# A nanobody against the strand surface of NapD

The binder covers a surface of the chaperone NapD from Oceanospirillaceae that is built mostly from β-strands. Valines and an isoleucine form a hydrophobic patch, bordered by an arginine, a tyrosine and an aspartate-rich turn. The structures and binding changes described here are computational predictions, and none has been observed in an experiment.

Target sequence: MRSPEQYVDSLEGEYHISSVIVQFKQDVHCQVKSGINDIEGAEIRGVDDDQGKMVVVVEHETERGMVSIIDQLKAISGVVNVSLVYHQVDDEQD

Starting nanobody (VHH, 113 residues): QVQLQESGGGLVQAGGSLRLSCAASGNTSSLLIMGWYRQAPGKEREFVAAIFRDGDSLYADSVKGRFTISRDNAKNTVYLQMNSLKPEDTAVYYCASLNYLYWGQGTQVTVSS

The two are predicted to dock like this:
């Protein structure tokens, strides 16, 4: 998990950060978590297995890359829905 | 742009209760998903609970049924009610925005057997 200080120190370009809610079938929660962990730029921040919901943070240098990661999340077998909660560009607008 | 300040930690006997508070100040409109993590000595920081602005909440399996997260949007404050505390709940508890842009300083909770 990156600290806020590491995040601020990344000065080579803009960063896109999105928080999404991933809803998933509870009986395949391990497979879903594994699938998310294999996606570079996606990180699980919190999980409630009984509800089949998790908070995932998506990061990328470009908006197109971020959208691609969200599409990969939607494509994981066992994922029912991916909802965008928050999108931020971590740059000069801080 | 947002500051998070935890309070309510302390020493308590197993079976006891504590209530943690997290006061947020600054540009609080970005605080859509707030939560608590904890870190015991020598262990990785782990997710405890999260609450959305509308009051929906998520809980880690290890605390479900014993801990309750709540928020008071008027006060920009998030609470963690911890009941039936166990020695394995001993940790520094951190308030956070789950998009990890904002992080509190932590409050120590120690549960004696």
């Amino acid at each position: 998990m990156r600290s806020p200080e590491q995040y601020v120190d990344s000065l080579e370009g803009e960063y896109h950060i999105s928080s999404v809610i991933v809803q998933f079938k509870q009986d395949v929660h391990c497979q879903v978590k594994s699938g998310i962990n294999d996606i570079e730029g996606a990180e699980i921040r919190g999980v409630d297995d009984d509800q089949g919901k998790m908070v995932v943070v998506v990061e990328h240098e470009t908006e197109r890359g971020m959208v691609s990661i969200i599409d990969q999340l939607k494509a994981i077998s066992g994922v029912v829905n991916v909802s965008l909660v928050y999108h931020q560009v971590d740059d000069e607008q801080d | 742009q947002v500051q998070l300040q935890e309070s309510g930690g302390g020493l308590v006997q197993a079976g006891g209760s504590l209530r943690l508070s997290c006061a947020a100040s600054g540009n609080t409109s970005s605080l859509l998903i707030m939560g608590w993590y904890r870190q015991a000595p020598g262990k990785e920081r782990e997710f405890v609970a999260a609450i959305f602005r509308d009051g929906d909440s998520l809980y880690a399996d290890s605390v479900k049924g014993r801990f309750t997260i709540s928020r008071d949007n008027a006060k920009n404050t998030v609470y963690l009610q911890m009941n039936s505390l166990k020695p394995e709940d001993t940790a520094v508890y951190y308030c956070a925005s789950l998009n990890y842009l904002y992080w509190g300083q932590g409050t120590q909770v120690t549960v004696s057997s």

Numbering runs sequentially along each chain and follows no antibody scheme. Each variant is compared with its parent, the best design up to that point.

At the start, the binder's Ile33, Phe52 and Leu98, one from each CDR, meet over target Val55. The far end of CDR2 and the adjoining framework lie along the target's acidic turn, Asp48 to Asp50, while binder Tyr100 and Leu101 rest against target Tyr7.

## CDR3 over the strands and CDR2 at the acidic turn

Variant leucine 98 to threonine on the binder; predicted affinity decreases relative to the parent. In CDR3, Leu98 lies against target Arg45 and Val55, whereas Thr98 keeps no consistent contact. Threonine is shorter and partly polar, so it probably cannot reach the nonpolar surface that leucine covers. Leu98 stays.

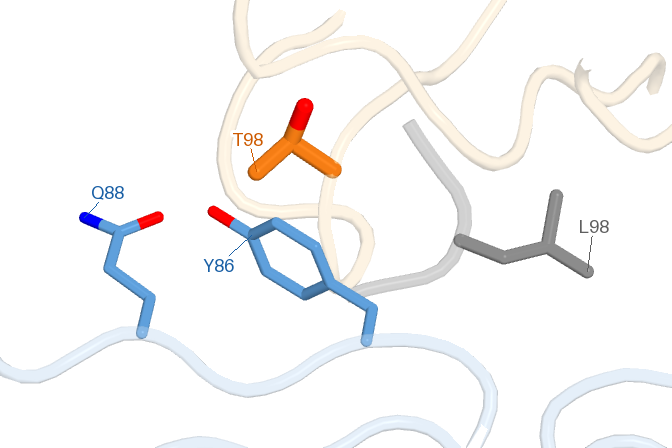
Leucine 98 to threonine, with the old binder laid onto the new pose, the old side chain in gray, the new one in orange and target Tyr86 and Gln88 in blue. The close-ups each come from a single predicted structure, whose polar contacts are dashed; only those that persist from model to model count as bonds in the text.

When leucine 98 is changed to tyrosine, the modeled complex is strongly destabilized. The variant has no reliable placement on the target, so its contacts cannot be read. Tyrosine has ample reach, which suggests that its rigid ring or its hydroxyl fits poorly beside target Arg45 and Val55. The change is dropped.

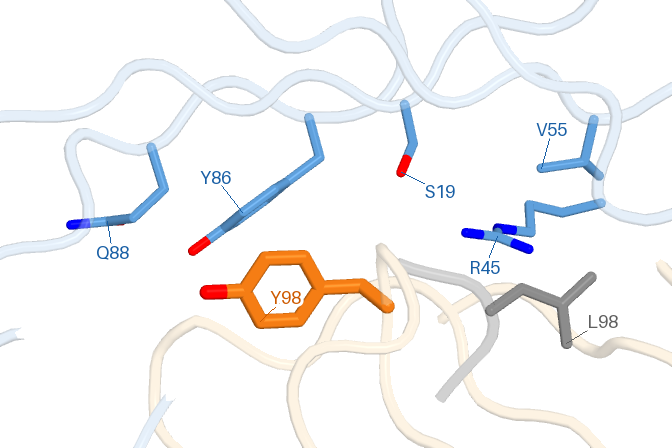
Leucine 98 to tyrosine among target Ser19, Arg45, Val55, Tyr86 and Gln88.

Flagging tyrosine 59 to phenylalanine: probably indistinguishable from the parent in predicted binding. Either residue at this CDR2 position makes a backbone hydrogen bond with target Asp48. That bond does not need the ring hydroxyl, which plausibly explains why removing it matters so little. The parent keeps Tyr59.

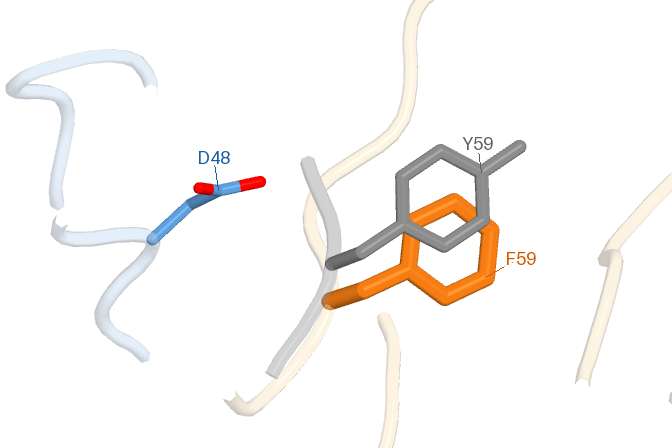
Tyrosine 59 to phenylalanine beside target Asp48.

As long as leucine 98 to glutamate is included, the binder is expected to underperform the parent by a wide margin. A carboxylate might seem a natural partner for target Arg45, but no dependable bound arrangement emerges. Leucine also covers target Val55, and stripping water from a charge to put it against a valine is likely to be costly. Glutamate is set aside.

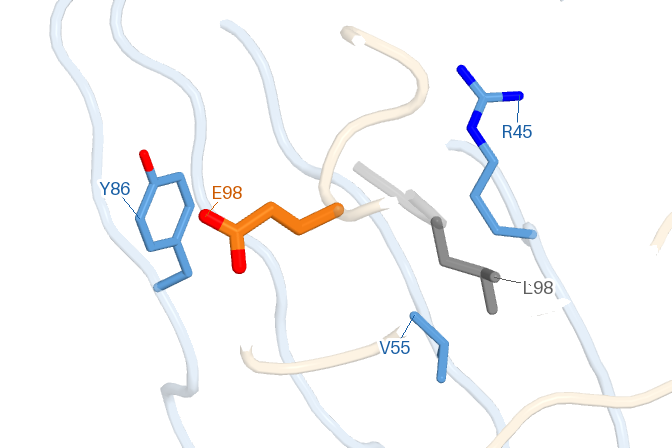
Leucine 98 to glutamate, laid onto the parent's pose, with target Arg45, Val55 and Tyr86.

With leucine 98 to glutamine, the binder is predicted to grip the target far worse. Its position on NapD is again uncertain. Glutamine is neutral, so charge alone cannot account for the losses here. Taken together, the four replacements suggest a need for a nonpolar side chain of about leucine's size and shape, and Leu98 is retained.

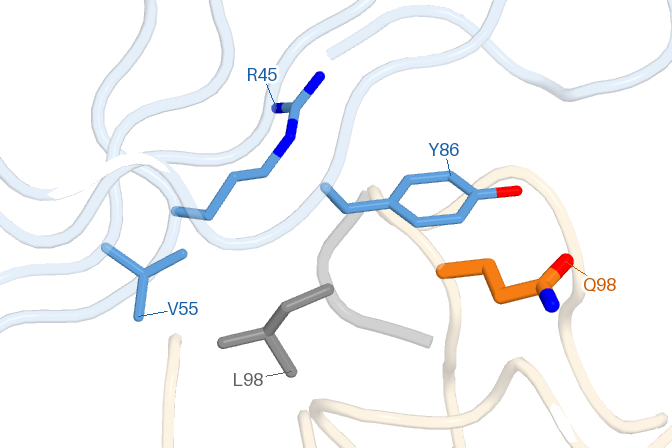
Leucine 98 to glutamine, laid onto the parent's pose, with target Arg45, Val55 and Tyr86.

## The hydrophobic patch and its rim

Carrying isoleucine 33 to glutamine, the binder is computed to bind far worse than the parent. Ile33 in CDR1 sits on target Val55 and Val85, and the glutamine variant cannot be placed with any certainty. Two valine side chains offer an amide no hydrogen-bond partner, a likely reason for the loss. Ile33 stays.

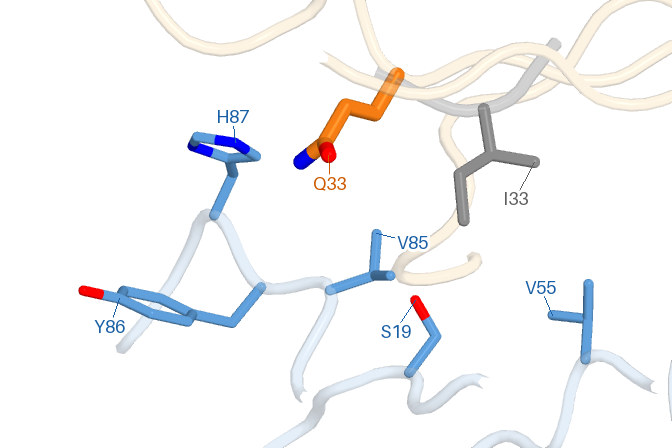
Isoleucine 33 to glutamine near target Ser19, Val55, Val85, Tyr86 and His87.

Variant tyrosine 100 to glycine; computed affinity roughly matches the parent's. The CDR3 ring that leans on target Tyr7 is gone, and Gly100 only grazes target Arg45. Binder Asn99 gains a backbone hydrogen bond with that arginine, while binder Phe52 loses touch with target Val55. Either the ring contributes little or the gains and losses offset each other. The change is not carried forward.

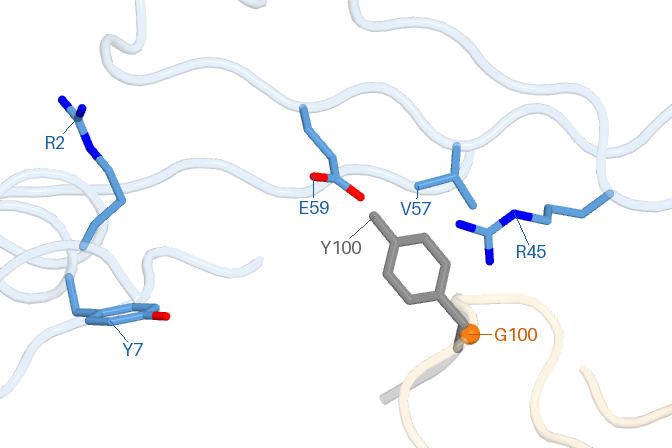
Tyrosine 100 to glycine with target Arg2, Tyr7, Arg45, Val57 and Glu59.

When isoleucine 33 to leucine and leucine 101 to asparagine are modeled together, the complex is destabilized. Leu33 keeps target Val55 but no longer reaches Val85. In CDR3, Asn101 finds no lasting partner to replace leucine's contact with target Tyr7, and binder Phe52 also comes away from Val55. Thinner hydrophobic coverage is a reasonable explanation, though the cost cannot be assigned to either change. Both are dropped.

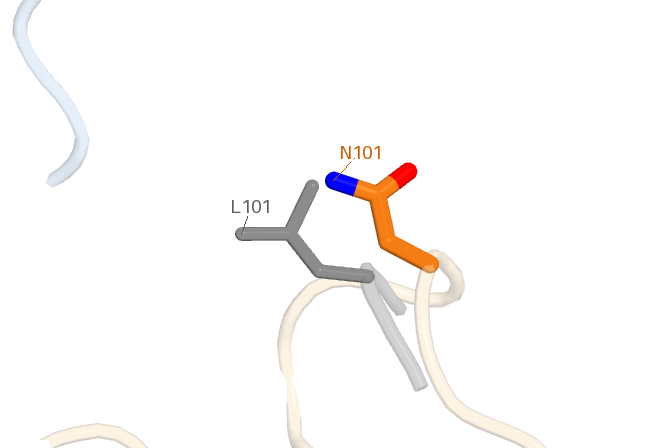
Leucine 101 to asparagine, with the old binder laid onto the new pose and no target residue near enough to draw.

Flagging phenylalanine 52 to tyrosine: predicted to be much looser than the parent. Phe52 in CDR2 spans target Ile21 and Val55, but Tyr52 holds only Ile21, and binder Leu98 loses its contact with target Arg45. The added hydroxyl probably brings unwelcome length and polarity to the patch, disturbing the fit beyond its own position. The parent is unchanged.

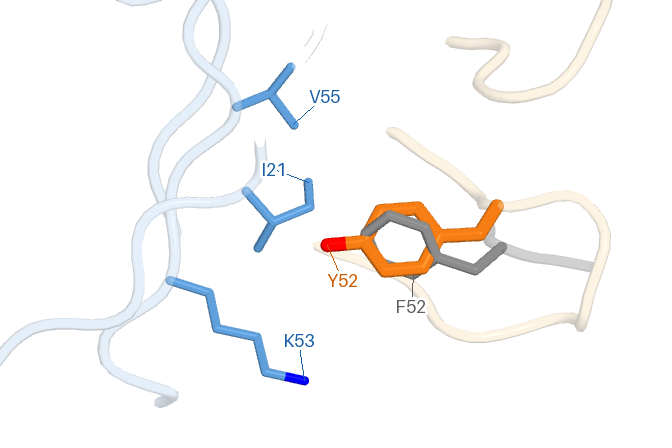
Phenylalanine 52 to tyrosine beside target Ile21, Lys53 and Val55.

As long as leucine 32 to isoleucine is included, the binder is expected to outbind the parent. Both isomers rest against target Tyr86 from CDR1, so the contacts at this position do not explain the gain. Branching closer to the backbone may steady the loop or suit the ring better. The Ile32 variant becomes the parent.

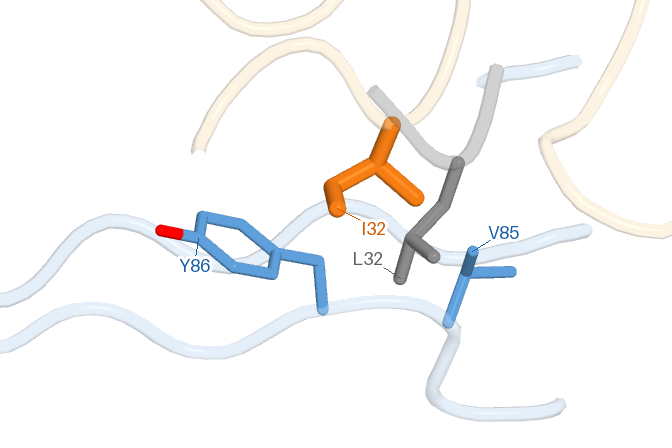
Leucine 32 to isoleucine beside target Val85 and Tyr86.

## The CDR3 edge near target Gln88 and Arg45

With serine 57 to threonine and tyrosine 100 to lysine, the binder is predicted to grip the target better. Thr57 in CDR2 keeps serine's backbone hydrogen bond with target Gln51. In the current parent's model, Tyr100 lies against target Ile17, Tyr86 and Gln88 instead of Tyr7, and hydrogen-bonds to Gln88. Lys100 retains contact with Gln88, gives up the rest and forms a salt bridge with target Asp90.

The charge pair may help, as may threonine's preference for an extended backbone, but this variant does not separate them. Both changes join Ile32 in the parent.

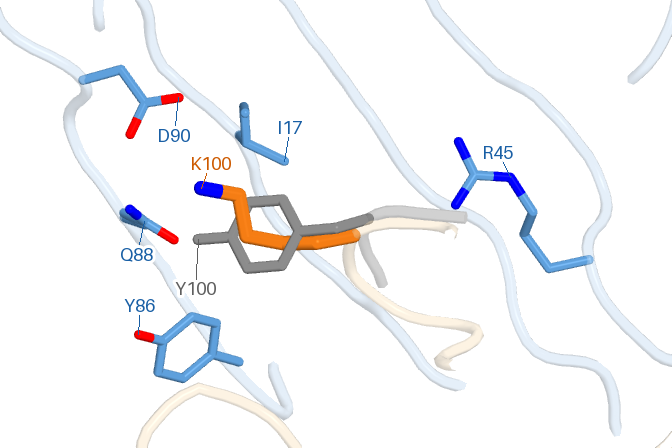
Tyrosine 100 to lysine among target Ile17, Arg45, Tyr86, Gln88 and Asp90.

Carrying isoleucine 32 to leucine and lysine 100 to tyrosine, the binder is predicted to bind worse than the parent. Leu32 still meets target Tyr86. Tyr100 touches target Tyr86 and Gln88 and hydrogen-bonds to the former, but the Asp90 salt bridge is gone. Elsewhere, binder Leu98 regains target Val55, binder Phe52 loses target Val85, and binder Asp61 moves away from target Asp48.

Only Thr57 distinguishes this variant from the start, so threonine alone does not reproduce the parent's predicted advantage. Ile32 and Lys100 are kept.

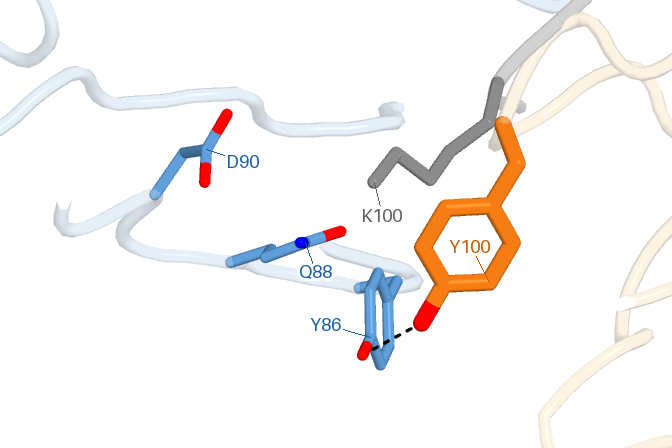
Lysine 100 to tyrosine near target Tyr86, Gln88 and Asp90.

Variant leucine 101 to serine; predicted affinity is about level with the parent's. Leu101 lies against target Arg45 in this parent, and serine merely brushes it. Binder Leu98 picks up target Val55, while binder Phe52 leaves target Val85 and Lys100 loses its bridge to target Asp90. Neither the bulk at position 101 nor that bridge appears essential. Leu101 stays.

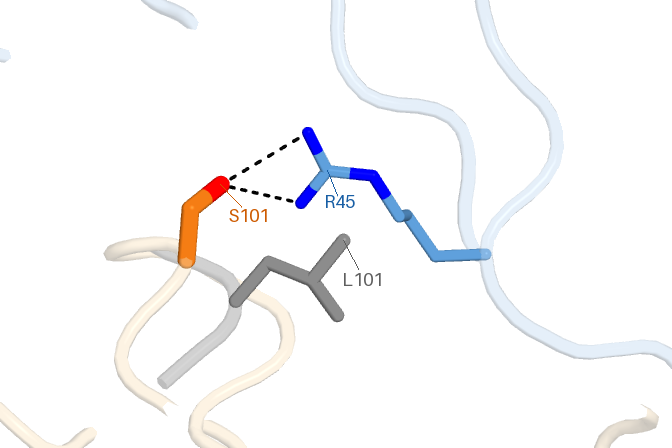
Leucine 101 to serine beside target Arg45.

## CDR2 and CDR3 on either side of the patch

When leucine 58 to phenylalanine and leucine 101 to aspartate are modeled, the complex is destabilized. Leu58 in CDR2 touches target Asp48 and Lys53, and the ring extends this to Ile21, Met54 and Val55. Binder Thr57 adds a backbone hydrogen bond with Lys53, and binder Asp61 draws away from Asp48.

In CDR3, however, Asp101 does not maintain leucine's contact with target Arg45 despite the opposite charges, and Lys100 loses its salt bridge. The ring may crowd the strands, or the acid may unsettle CDR3. Neither change is kept.

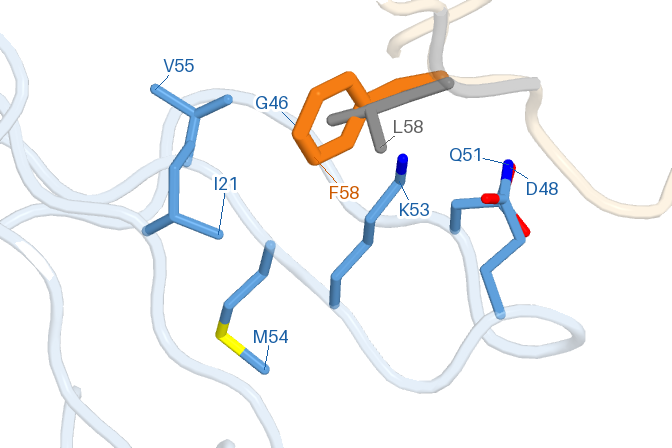
Leucine 58 to phenylalanine with target residues including Ile21, Asp48, Lys53, Met54 and Val55.

Flagging leucine 58 to methionine with asparagine 99 to threonine: expected binding is probably no different from the parent's. The flexible methionine keeps leucine's partners and adds target Val47, Met54 and Val55. Asn99 only skims the target, whereas Thr99 settles against target Ser19 and Tyr86 and makes a backbone hydrogen bond with Arg45.

Binder Ser30 also reaches Tyr86, and binder Asp61 moves off target Asp48. Against this, binder Phe52 loses target Val55 and Val85, which may cancel the gains. The parent stands.

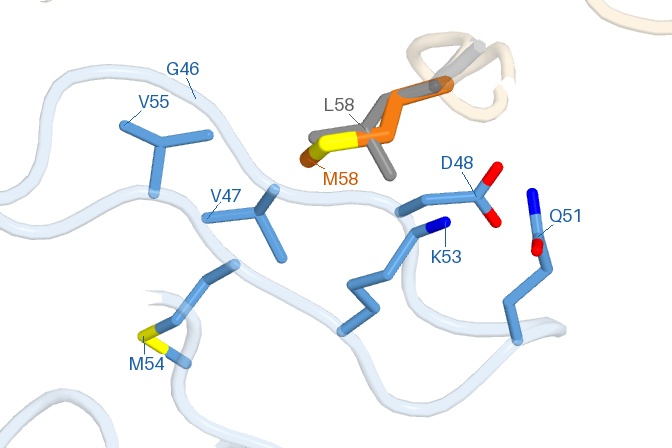
Leucine 58 to methionine with target residues including Val47, Asp48, Lys53, Met54 and Val55.

As long as asparagine 99 to tryptophan is included, the binder is expected to fall behind the parent. In place of asparagine's glancing contacts, Trp99 lies across target Ile17, Tyr86 and Gln88 and makes a backbone hydrogen bond with Arg45. Its neighbor Lys100 loses contact with Gln88, so the indole may be taking surface that the loop already uses well. Asn99 stays.

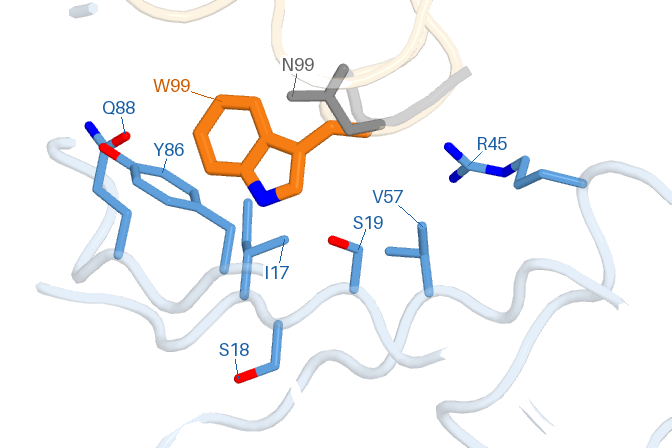
Asparagine 99 to tryptophan with target residues including Ile17, Arg45, Tyr86 and Gln88.

With leucine 58 to phenylalanine and lysine 100 to tyrosine, the binder's computed grip is far worse. Phe58 again adds target Ile21, Met54 and Val55 to leucine's contacts. Tyr100 both touches and hydrogen-bonds to target Tyr86 and Gln88, but forfeits the Asp90 salt bridge. These contacts do not explain so large a loss. Each change also appears in another unfavorable pair, which casts suspicion on both without isolating either. Both are discarded.

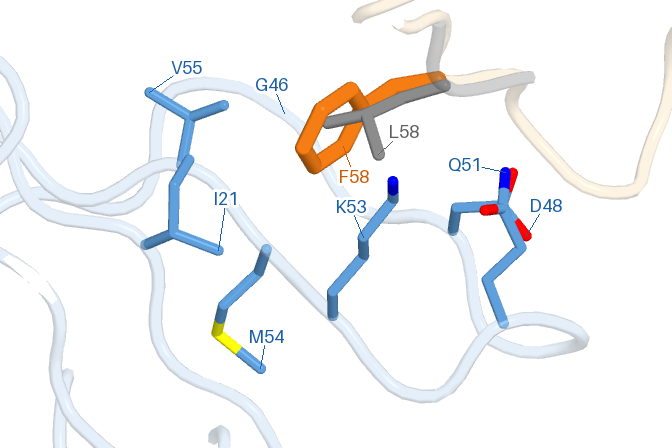
Leucine 58 to phenylalanine near target Ile21, Asp48, Gln51, Lys53, Met54 and Val55.

Carrying phenylalanine 52 to leucine, the binder is predicted to bind better than the parent. Leu52 keeps target Ile21 and Val85 and gives up Val55. Binder Leu58 now reaches target Met54 and Val55, and Thr57 gains a backbone hydrogen bond with target Lys53, although Lys100 loses its salt bridge. A smaller nonpolar side chain may let CDR2 settle closer to the strand, a reading that also fits the loss with the larger, more polar tyrosine. Leu52 is carried forward.

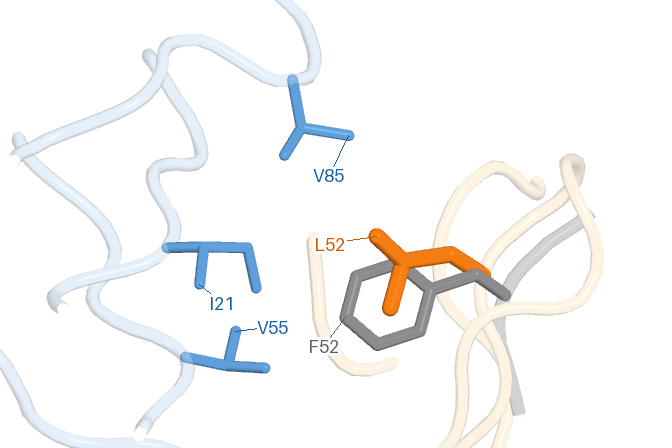
Phenylalanine 52 to leucine beside target Ile21, Val55 and Val85.

## The whole interface

The best design combines leucine 32 to isoleucine, phenylalanine 52 to leucine, serine 57 to threonine and tyrosine 100 to lysine. It is predicted to bind far better than the starting nanobody, and its interface is modeled with confidence.

Final sequence: QVQLQESGGGLVQAGGSLRLSCAASGNTSSLIIMGWYRQAPGKEREFVAAILRDGDTLYADSVKGRFTISRDNAKNTVYLQMNSLKPEDTAVYYCASLNKLYWGQGTQVTVSS

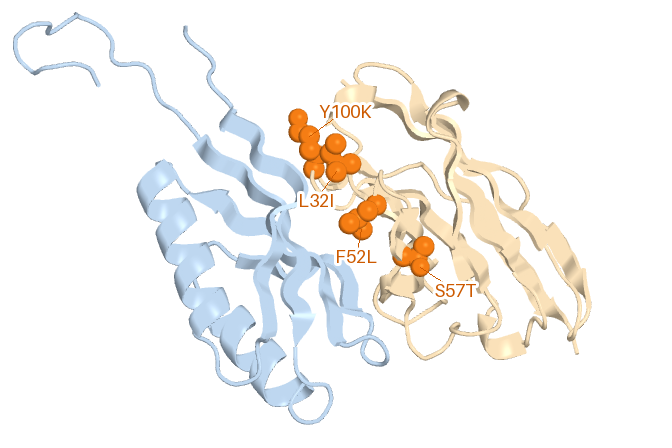
The final complex, with NapD in pale blue, the binder in pale orange and the side chains that differ from the start as orange spheres.

The predictions favor medium-sized aliphatic side chains over the target's strands. Binder Leu98 lies on target Arg45 and Val55, Ile33 on Val55 and Val85, Leu52 on Ile21 and Val85, and Ile32 on Tyr86. Leucine is also the safe choice at binder position 58, although methionine is tolerated in company with Thr99.

Around this core, the favored design makes backbone hydrogen bonds from binder Thr57 to target Gln51 and Lys53, from Tyr59 to target Asp48, and from Leu98 to target Arg45. Binder Asp56 pairs with target Lys53, and Lys64 with target Asp48 and Asp50. Framework Tyr37 bonds to the backbone of target Arg45, and Phe47 covers target Gly46 and Val47. No variant tests these last four positions, or the possible repulsion between binder Asp61 and the acidic turn. The CDR3 edge is more forgiving: glycine at 100 and serine at 101 each change little, and Lys100 is favored alongside Thr57 even though its salt bridge does not persist.

The predictions argue against polar, charged or bulky replacements at binder position 98, glutamine at 33, tyrosine at 52 and tryptophan at 99, and less certainly against phenylalanine at 58. On this surface they favor a close aliphatic fit over larger rings that simply touch more of the target.